Student: The target is oxaloacetate tautomerase from Culicomorpha: MPTTSKFLQSTRKIIGAGVNYKEILRLTNSPKPDAPVIFFKPISSLLDAGSGSTGSTGTPPTIRIPRVFGGVINFEAELGVIIGRRCANVPTDQAMAYVGGYCLALDMTGMDFILDARPKGLPWCLGKGFDTSTPVSALVQRADLPNPDDVRVWCEVNGVRKQDDSTRNLIFPIAELIAYVSRFMTLEENDLLLTGTPAGAGPVRHGDVIVCGLGEDLMTMRCQVADE

The starting minibinder is: VKKFSVEQVGGLFYNAVYNPDEDTLEVKYIGADNQMKILVIDLSDYDDDDDIEYEAKPVFDNGILKSVKLYADGELVKEVKV

Predicted structure:
């Protein structure tokens, strides 16, 4: 399964979008935000989680909980967008031409650090950036996902469904995310854009098993969770 | 130990964790005063029968956590206001 290793070797930055599903607004009785909340995850956070077979072969890759998080981190299943061409200041109606492919990702989060940082106006990087906090599946070719604006994103923990939604319910769709971010910085070939997570993101601990997917059978990714 | 689930919204609004050792639900959230707060809900008065399915659901108004509702087998048994 060689399909992910080339893009992961060349990824220059990982960009995330917070609070980007409509169901989250409904559940919190919140208005639509004016703009997506943008953050970074460092390249050192990447975990290649899609190089193996999706079958029953071998040990799944391990997400490790740093000791500073006290044994709990949160899962967040997300559609990832891989930039295929360098771009900046892209109009929304041209943005999808710059997509090179897709992946399934987990935006693993030390949520206590985020909840502490937000009211203080502090950066999220300590909660978003730890080693193994960005598991990434094999590449999904553009041709295999012709409608990325309506694909199921789901996640189970220990066989229990926790997240299950569609990218049609993104607050800011993929083209809008690309256009927005490209006004502030150049998007490079192989940059990874995480488009947000559905409602239902929550805690995992040592011994938990996460299985997430795109569509019914388009891509699945299995990870185990362990203390550092 | 209870069979306990939590309706999680997304951790940016709150994060609720069941602690089976203490038999508590620890709810971390950002209050109306824009401060991180902790609500600890003691579950020890509720039956540990493994056939009972407990669920916690948050109630929000305009993005602000107002209460947590506790259900036992789908029946509301408590509402804890923040």
């Amino acid at each position: 399964m060689p399909t992910t290793s080339k893009f992961l070797q060349s990824t220059r930055k990982i960009i995330g979008a917070g609070v980007n599903y409509k169901e989250i607004l409904r559940l919190t009785n919140s208005p639509k935000p004016d703009a997506p909340v943008i953050f970074f995850k460092p390249i050192s956070s990447l975990l290649d989680a899609g190089s193996g077979s999706t079958g029953s072969t071998g040990t799944p890759p391990t997400i490790r909980i740093p000791r500073v998080f006290g044994g709990v981190i949160n899962f967040e299943a997300e559609l990832g967008v891989i930039i295929g061409r360098r771009c900046a200041n892209v109009p929304t109606d041209q943005a999808m031409a710059y997509v090179g492919g897709y992946c399934l990702a987990l935006d693993m989060t030390g949520m206590d650090f985020i909840l502490d940082a937000r009211p203080k106006g502090l950066p999220w990087c300590l909660g978003k950036g730890f080693d193994t906090s960005t598991p990434v599946s094999a590449l999904v070719q553009r041709a295999d996902l012709p409608n990325p604006d309506d694909v199921r994103v789901w996640c189970e923990v220990n066989g229990v469904r926790k997240q299950d939604d569609s990218t049609r319910n993104l607050i800011f769709p993929i083209a809008e995310l690309i256009a927005y971010v490209s006004r502030f910085m150049t998007l490079e070939e192989n940059d990874l854009l995480l488009t947000g997570t559905p409602a239902g993101a929550g805690p995992v601990r040592h011994g938990d098993v996460i299985v997430c997917g795109l569509g019914e059978d388009l891509m699945t990714m299995r990870c185990q969770v362990a203390d550092e | 130990v209870k069979k306990f689930s939590v309706e999680q919204v997304g951790g940016l609004f709150y994060n609720a964790v069941y602690n089976p050792d203490e038999d508590t639900l620890e709810v971390k959230y950002i209050g109306a005063d824009n401060q991180m707060k902790i609500l600890v809900i003691d579950l020890s008065d509720y039956d540990d029968d493994d056939d009972i399915e407990y669920e916690a659901k948050p109630v929000f108004d305009n993005g602000i956590l107002k209460s947590v509702k506790l259900y036992a087998d789908g029946e509301l048994v408590k509402e804890v206001k923040v």

All structures and effects here are computed predictions, not experimental measurements.

The first trial makes the binder edits I30F and N34R. Is it true, as my colleague thinks, that this variant binds more poorly than the starting design?

Tutor: Yes, the prediction agrees with your colleague. Ile30, on the binder's third strand, rests against the target's Leu115, Arg118 and Pro119, whereas Phe30 keeps only Pro119. On the fourth strand, Arg34 loses most of Asn34's contact with that proline. Binder Val9 also loses its backbone hydrogen bond to target Gly200. The starting design remains the current lead.

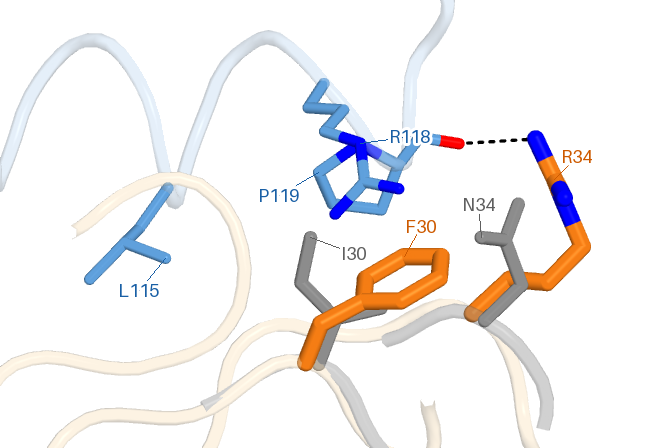
I30F and N34R, with old side chains gray, new ones orange, and target Leu115, Arg118 and Pro119 blue. In every panel, a dashed line is a polar contact in that particular model; only those that persist from model to model count as bonds in the text.

Student: How would you classify the effect of N15M with M36Y on affinity: enhancing, neutral or detrimental?

Tutor: Enhancing, as modelled. On the binder's second strand, Met15 gives up Asn15's hydrogen bond to target Asn74, but keeps Met111 and adds Val72, both good nonpolar partners for methionine. On the fourth strand, Tyr36 retains Met36's contact with target Leu115, reaches Asp116 and hydrogen-bonds to Asp112. A ring tipped with a hydroxyl plausibly suits this partly greasy, partly acidic helix. Either edit could be responsible, and both enter the current lead, although binder Gln8 loses its backbone bond to target Gly200.

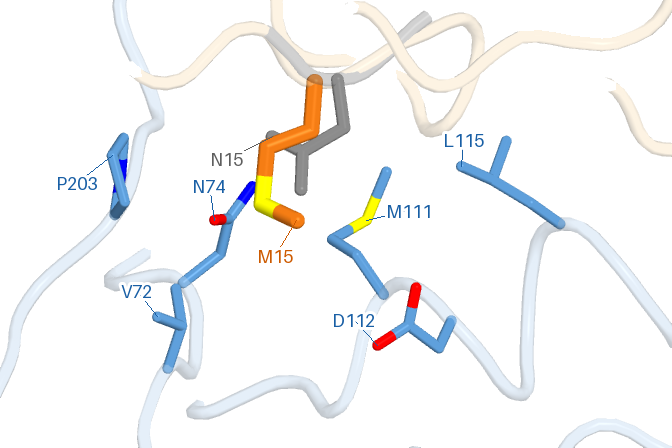
N15M beside target Val72, Asn74 and Met111.

Student: Is K28M with F60H likely to strengthen binding?

Tutor: No, it is predicted to weaken it greatly. Binder Lys28, on the third strand, forms a salt bridge with target Asp112, and binder Phe60, on the fifth, lies against target Thr28. Methionine cannot supply that charge, and histidine is more polar than phenylalanine. Either might matter, but the variant cannot be placed reliably on the target.

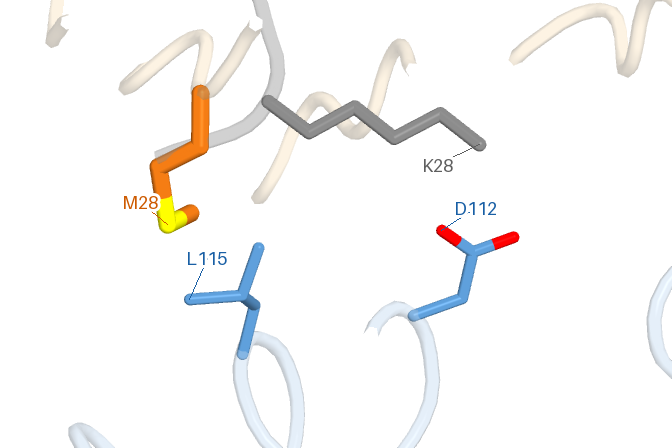
K28M beside target Asp112 and Leu115.

Student: Is it true that K28R with F60Y would leave binding unaffected?

Tutor: No, computed binding drops. Arginine preserves the salt bridge to target Asp112, and tyrosine still meets target Thr28, so the contacts do not explain the loss. The current lead keeps Lys28 and Phe60.

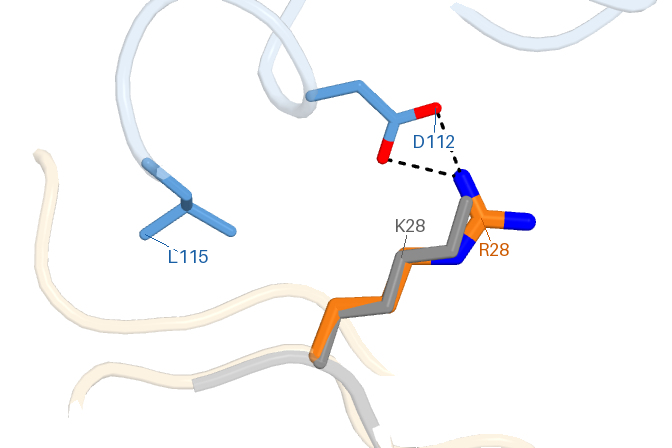
K28R with target Asp112 and Leu115.

Student: Do E7A, F13P and N34S together hurt binding?

Tutor: Yes, they are expected to hurt it badly. Phe13, in a binder loop, covers the target's Val19, Ile24 and Thr28, while Pro13 touches target Arg118 instead. Binder Leu12 takes over the vacated patch and leaves target Ile114, and binder Val9 loses its bond to target Gly200, which suggests a rearranged loop. Ser34 also lacks the hydrogen bond that the current lead's Asn34 makes to the backbone of target Pro119. Binder position 7 has no lasting contact either way.

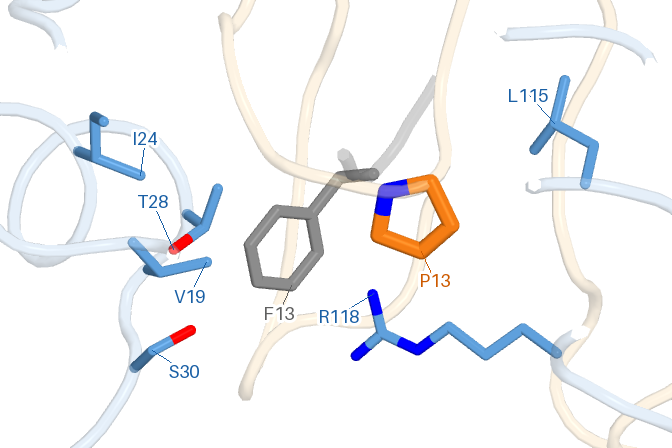
F13P among target Val19, Ile24, Thr28 and Arg118.

Student: My colleague expects G11M, I30M and F60Q to give poorer binding than the current lead. What is your opinion?

Tutor: The prediction agrees, by a wide margin. Gly11, in the binder's loop, only grazes target Val19, Ile24 and Arg118, and a long side chain there may crowd or stiffen the loop. The other edits replace residues that lean on target Leu115 and Thr28. No dependable bound arrangement emerges, so the cause stays uncertain.

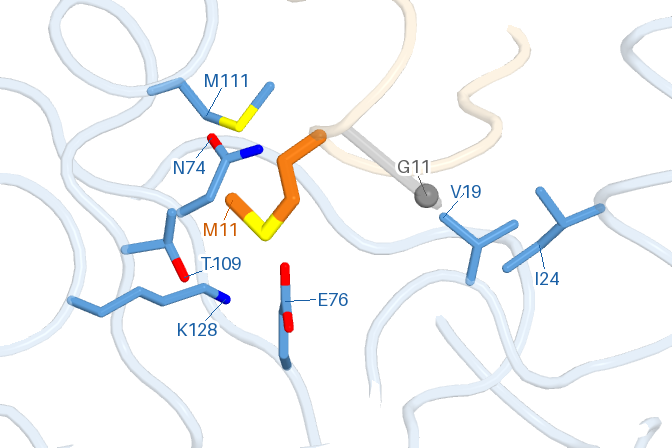
G11M, overlaid on the earlier design's pose, near target Val19, Ile24 and Glu76.

Student: Is A16L with Y36D enhancing, neutral or detrimental?

Tutor: Strongly detrimental, by prediction. Binder Asp36 loses the tyrosine's hydrogen bond to target Asp112 and its packing along the helix, and puts a negative charge near target Asp116. Repulsion is a likely contributor. Binder Met15 also parts from target Val72, while binder position 16 hardly reaches target Pro203 as either alanine or leucine.

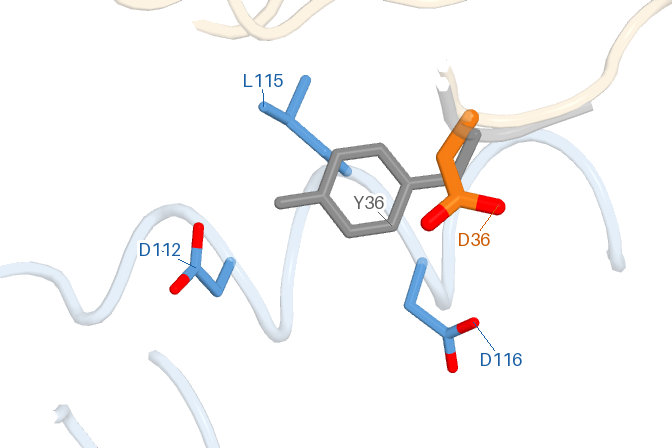
Y36D beside target Asp112, Leu115 and Asp116.

Student: Are V9F, F60S and D61Y likely to strengthen binding?

Tutor: No, modelled binding is much weaker. In the binder's loop, Val9 touches target Leu27 and shares a backbone hydrogen bond with Gly200. Phe9 adds target Thr28 but loses that bond. On the fifth strand, Tyr61 gives up Asp61's hydrogen bond to target Asn29, although Ser60 stays against Thr28 and gains a backbone bond to Asn29. The new contacts apparently fail to repay those lost.

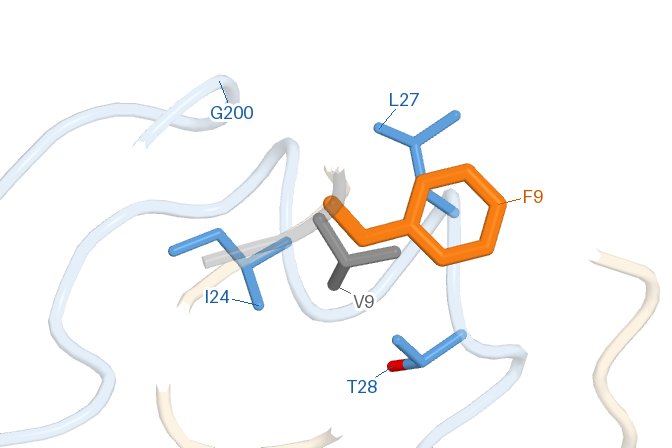
V9F with target Leu27, Thr28 and Gly200.

Student: Would M15G with N62M leave binding unaffected?

Tutor: No, it is predicted to fall sharply. Glycine removes the binder side chain that meets target Val72 and Met111, and may loosen the strand. Binder Asn62, in a loop, pairs backbone to backbone with target Asn29, and methionine might favor a different loop shape. These are inferences, since the variant's position on the target is unresolved.

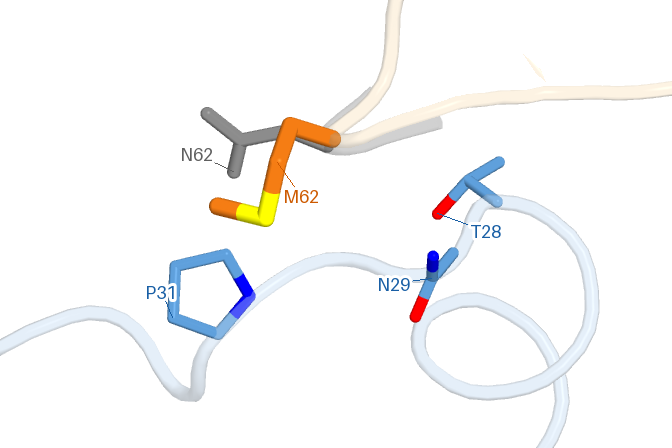
N62M, overlaid on the earlier design's pose, beside target Thr28, Asn29 and Pro31.

Student: Does Y18H with K28E hurt binding?

Tutor: Yes, severely, according to the calculation, which finds no trustworthy complex. Binder Tyr18 only brushes target Arg205, so it has little contact to lose. The likelier culprit is Glu28, which would offer target Asp112 a like charge in place of a salt bridge, but the trial does not separate the edits.

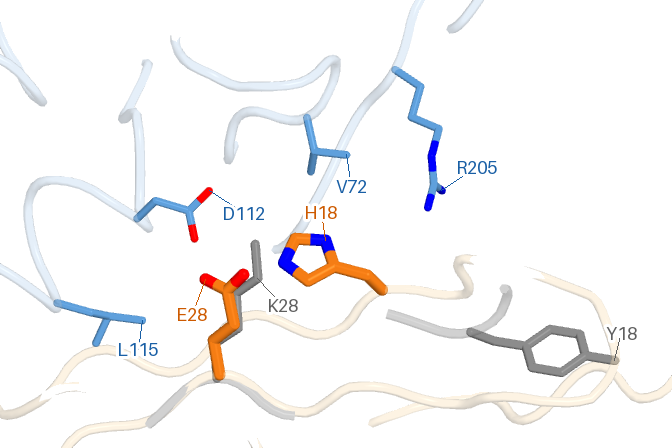
K28E and Y18H, overlaid on the earlier design's pose, with target Asp112 and Arg205.

Student: Tell me whether E7M, N34P and F60W raise binding.

Tutor: They don't; they lower predicted binding greatly, and the new contacts cannot be read with confidence. Proline lacks the amide with which binder Asn34 can bond to target Pro119, and it often disrupts strands. Tryptophan may fit against target Thr28 less well than phenylalanine. Binder Glu7 has no steady partner on the target to lose.

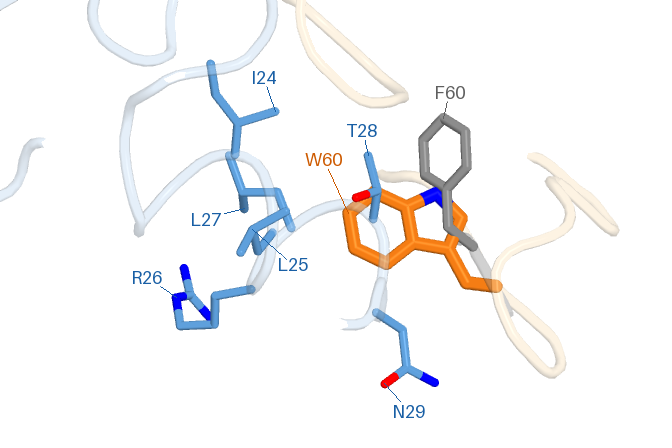
F60W, overlaid on the earlier design's pose, near target Leu27, Thr28 and Asn29.

Student: My colleague suspects that the variant with V9Y, L12S and D61T binds more poorly than the current lead. Do you agree?

Tutor: Yes, as modelled. Binder Leu12 nestles against target Ile114 and Trp124. The small, polar Ser12 touches target Arg118 and keeps the backbone bond to it, but loses both hydrophobic partners. Tyr9, like Phe9 earlier, gains target Thr28 and loses the Gly200 bond, while Thr61 drops the hydrogen bond to target Asn29.

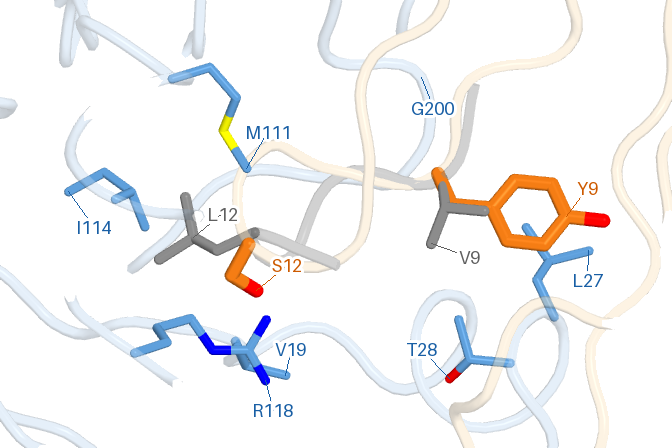
L12S and V9Y with target Leu27, Ile114, Arg118 and Gly200.

Student: How would you classify Q8Y with I30L?

Tutor: Detrimental to computed affinity. On the binder's first strand, Tyr8 lies along target Gly200 to Pro203, as Gln8 does. Leu30 likewise keeps the isoleucine's target partners, Leu115, Arg118 and Pro119. The contacts offer no clear reason for the decline.

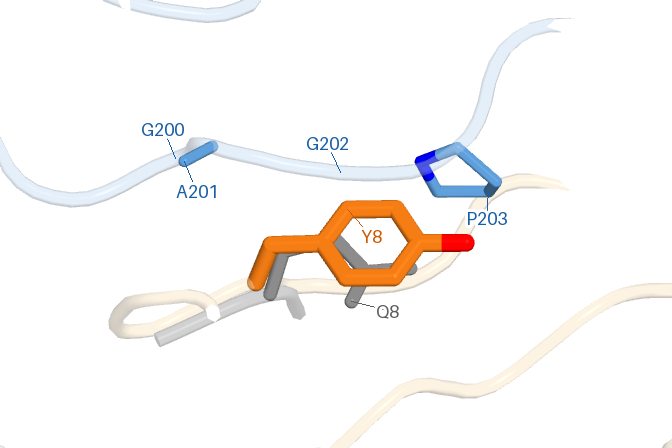
Q8Y along target Gly200, Ala201, Gly202 and Pro203.

Student: Are Q8N, Y18W and Q35K likely to strengthen binding?

Tutor: Yes, that is the prediction. The shorter Asn8 no longer reaches target Pro203 but restores the backbone hydrogen bond with Gly200. On the binder's second strand, Trp18 makes a backbone bond to target Arg205, which Tyr18 only brushes, and binder Gly63 gains one to target Ser30. Lys35, like Gln35, scarcely meets target Pro119. Better backbone seating may explain the gain, though no single edit can claim it. All three join the current lead.

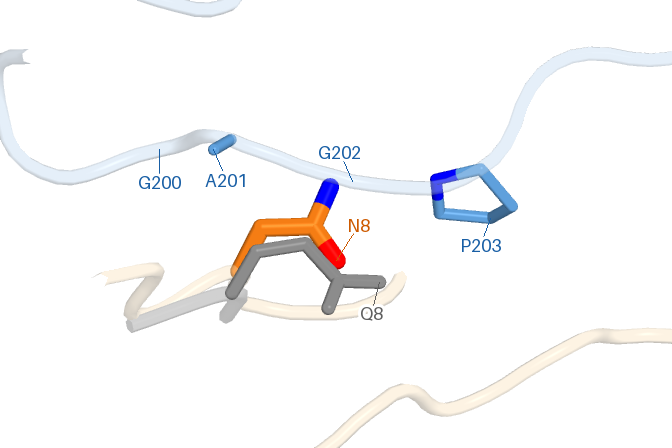
Q8N along target Gly200, Ala201, Gly202 and Pro203.

Student: Is it true that G11L, K28R and Y36F would leave binding unaffected?

Tutor: No, a large drop is expected. Binder Phe36 keeps the tyrosine's packing but has no hydroxyl to bond with target Asp112, while Arg28 retains the salt bridge. Leu11 gains contact with target Ile24, Glu76, Thr197 and Ala201, yet binder Phe13 loses Ile24, binder Asn8 loses Ala201, and binder Val9 loses its Gly200 bond. The leucine seems to displace its neighbors.

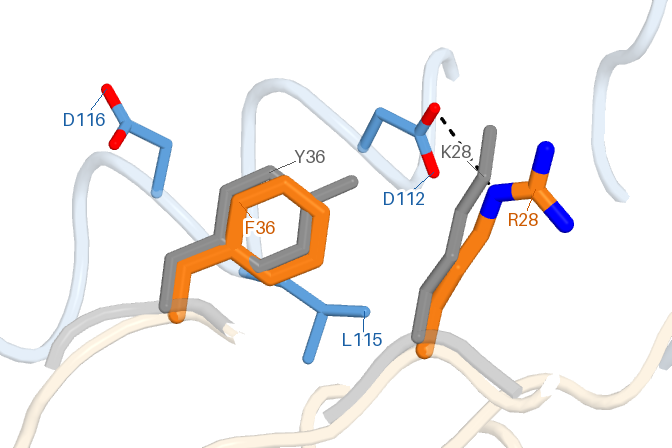
Y36F and K28R beside target Asp112, Leu115 and Asp116.

Student: Does N8F with I30V hurt binding?

Tutor: Yes, predicted binding suffers. Binder Phe8 reaches target Pro203, but both it and Val9 lose their backbone bonds to target Gly200. The smaller Val30 loses touch with target Arg118. Hydrogen bonds from binder Asp61 and Gly63 to target Asn29 and Ser30 also disappear, so the binder may sit differently.

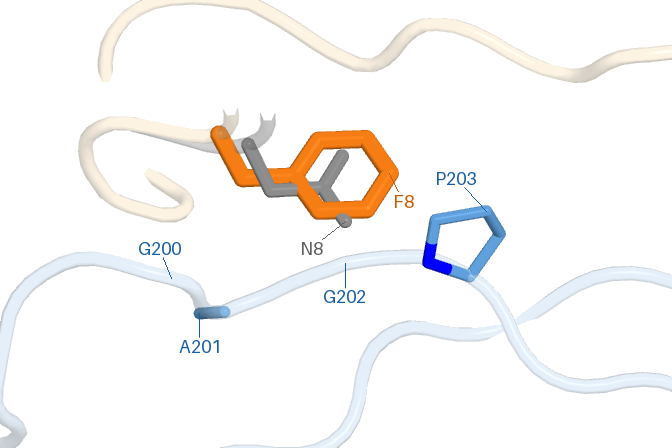
N8F beside target Gly200, Ala201, Gly202 and Pro203.

Student: Does M15F with D45E raise binding?

Tutor: It doesn't; modelled binding is lower. In the current lead, Met15 meets target Val72, Asn74, Met111 and Pro203. Phe15 keeps them all and adds Gly202, while binder loop position 45 makes no stable contact in either form. The contacts leave the loss unexplained, though a rigid ring may adapt less well than flexible methionine.

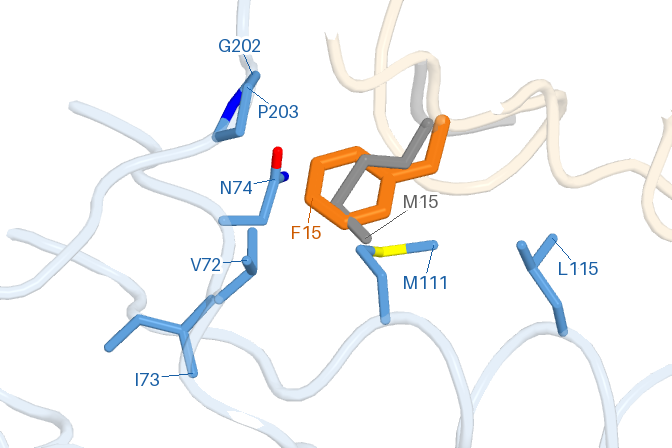
M15F among target Val72, Asn74, Met111, Gly202 and Pro203.

Student: My colleague thinks V9I, Y29K and F60N give poorer binding than the current lead. Is that so?

Tutor: Yes, far poorer by prediction, with no reliable placement on the target. Isoleucine adds bulk where binder Val9 meets target Leu27, and asparagine removes the ring lying on target Thr28. Binder Tyr29, on the third strand, only skims target Leu115, so its replacement might act through the binder's own fold. The blame cannot be divided.

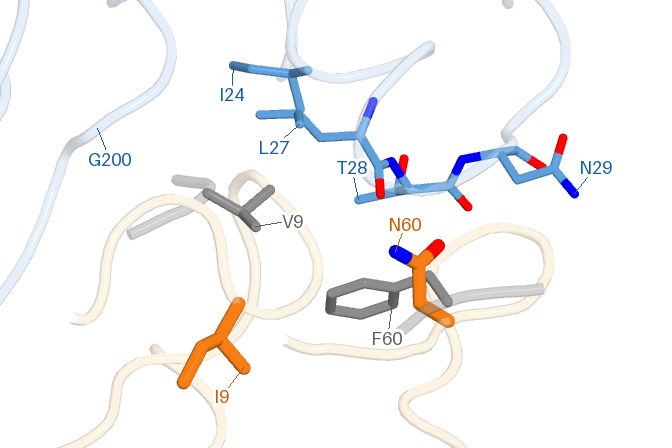
V9I and F60N, overlaid on the earlier design's pose, with target Leu27, Thr28 and Gly200.

Student: Which design comes out best overall?

Tutor: The one carrying Q8N, N15M, Y18W, Q35K and M36Y. It is predicted to bind better than the start, and its interface is modelled with confidence.

Its sequence is: VKKFSVENVGGLFYMAVWNPDEDTLEVKYIGADNKYKILVIDLSDYDDDDDIEYEAKPVFDNGILKSVKLYADGELVKEVKV

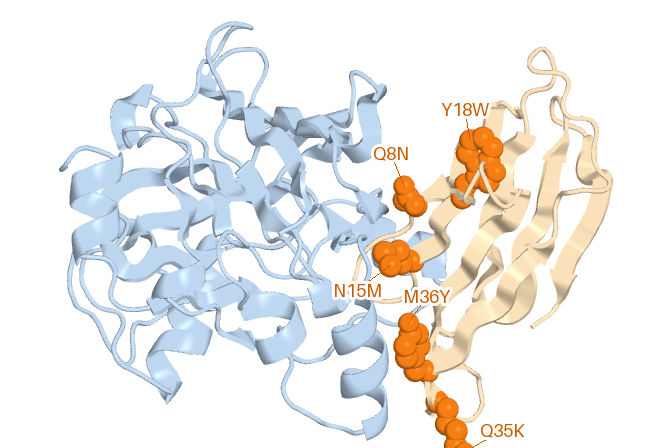
The whole final complex, with the target pale blue, the binder pale orange and side chains that differ from the start as orange spheres.

Student: What does this target want from a binder?

Tutor: Along the target helix from Asp112 to Pro119, the predictions favor a mix of polar and nonpolar partners. Binder Lys28 and Tyr36 offer Asp112 a positive charge and a hydroxyl, Ile30 covers the target's Leu115, Arg118 and Pro119, and Asn34 bonds to that proline's backbone. They also favor hydrophobic side chains nearby: binder Leu12 against target Ile114 and Trp124, Phe13 against target Val19, Ile24 and Thr28, and a flexible Met15 against target Val72 and Met111.

Backbone hydrogen bonds appear to hold much of the rest. The binder's compact Asn8 and Val9 pair with target Gly200, and its Trp18 with target Arg205. Binder Asn62 and Gly63 bond along target Thr28 to Ser30, supported by the ring of Phe60 and a hydrogen bond from Asp61.

The predictions disfavor acidic residues at binder positions 28 and 36, aromatic rings at 8 and 9, bulk at Gly11, and proline at 13 or 34. Every trial replacing Lys28, Ile30 or Phe60 fares worse, even with a similar side chain. Because the edits always come in groups, these preferences are inferences, but they suggest keeping existing hydrogen bonds and packing ahead of simply adding contacts.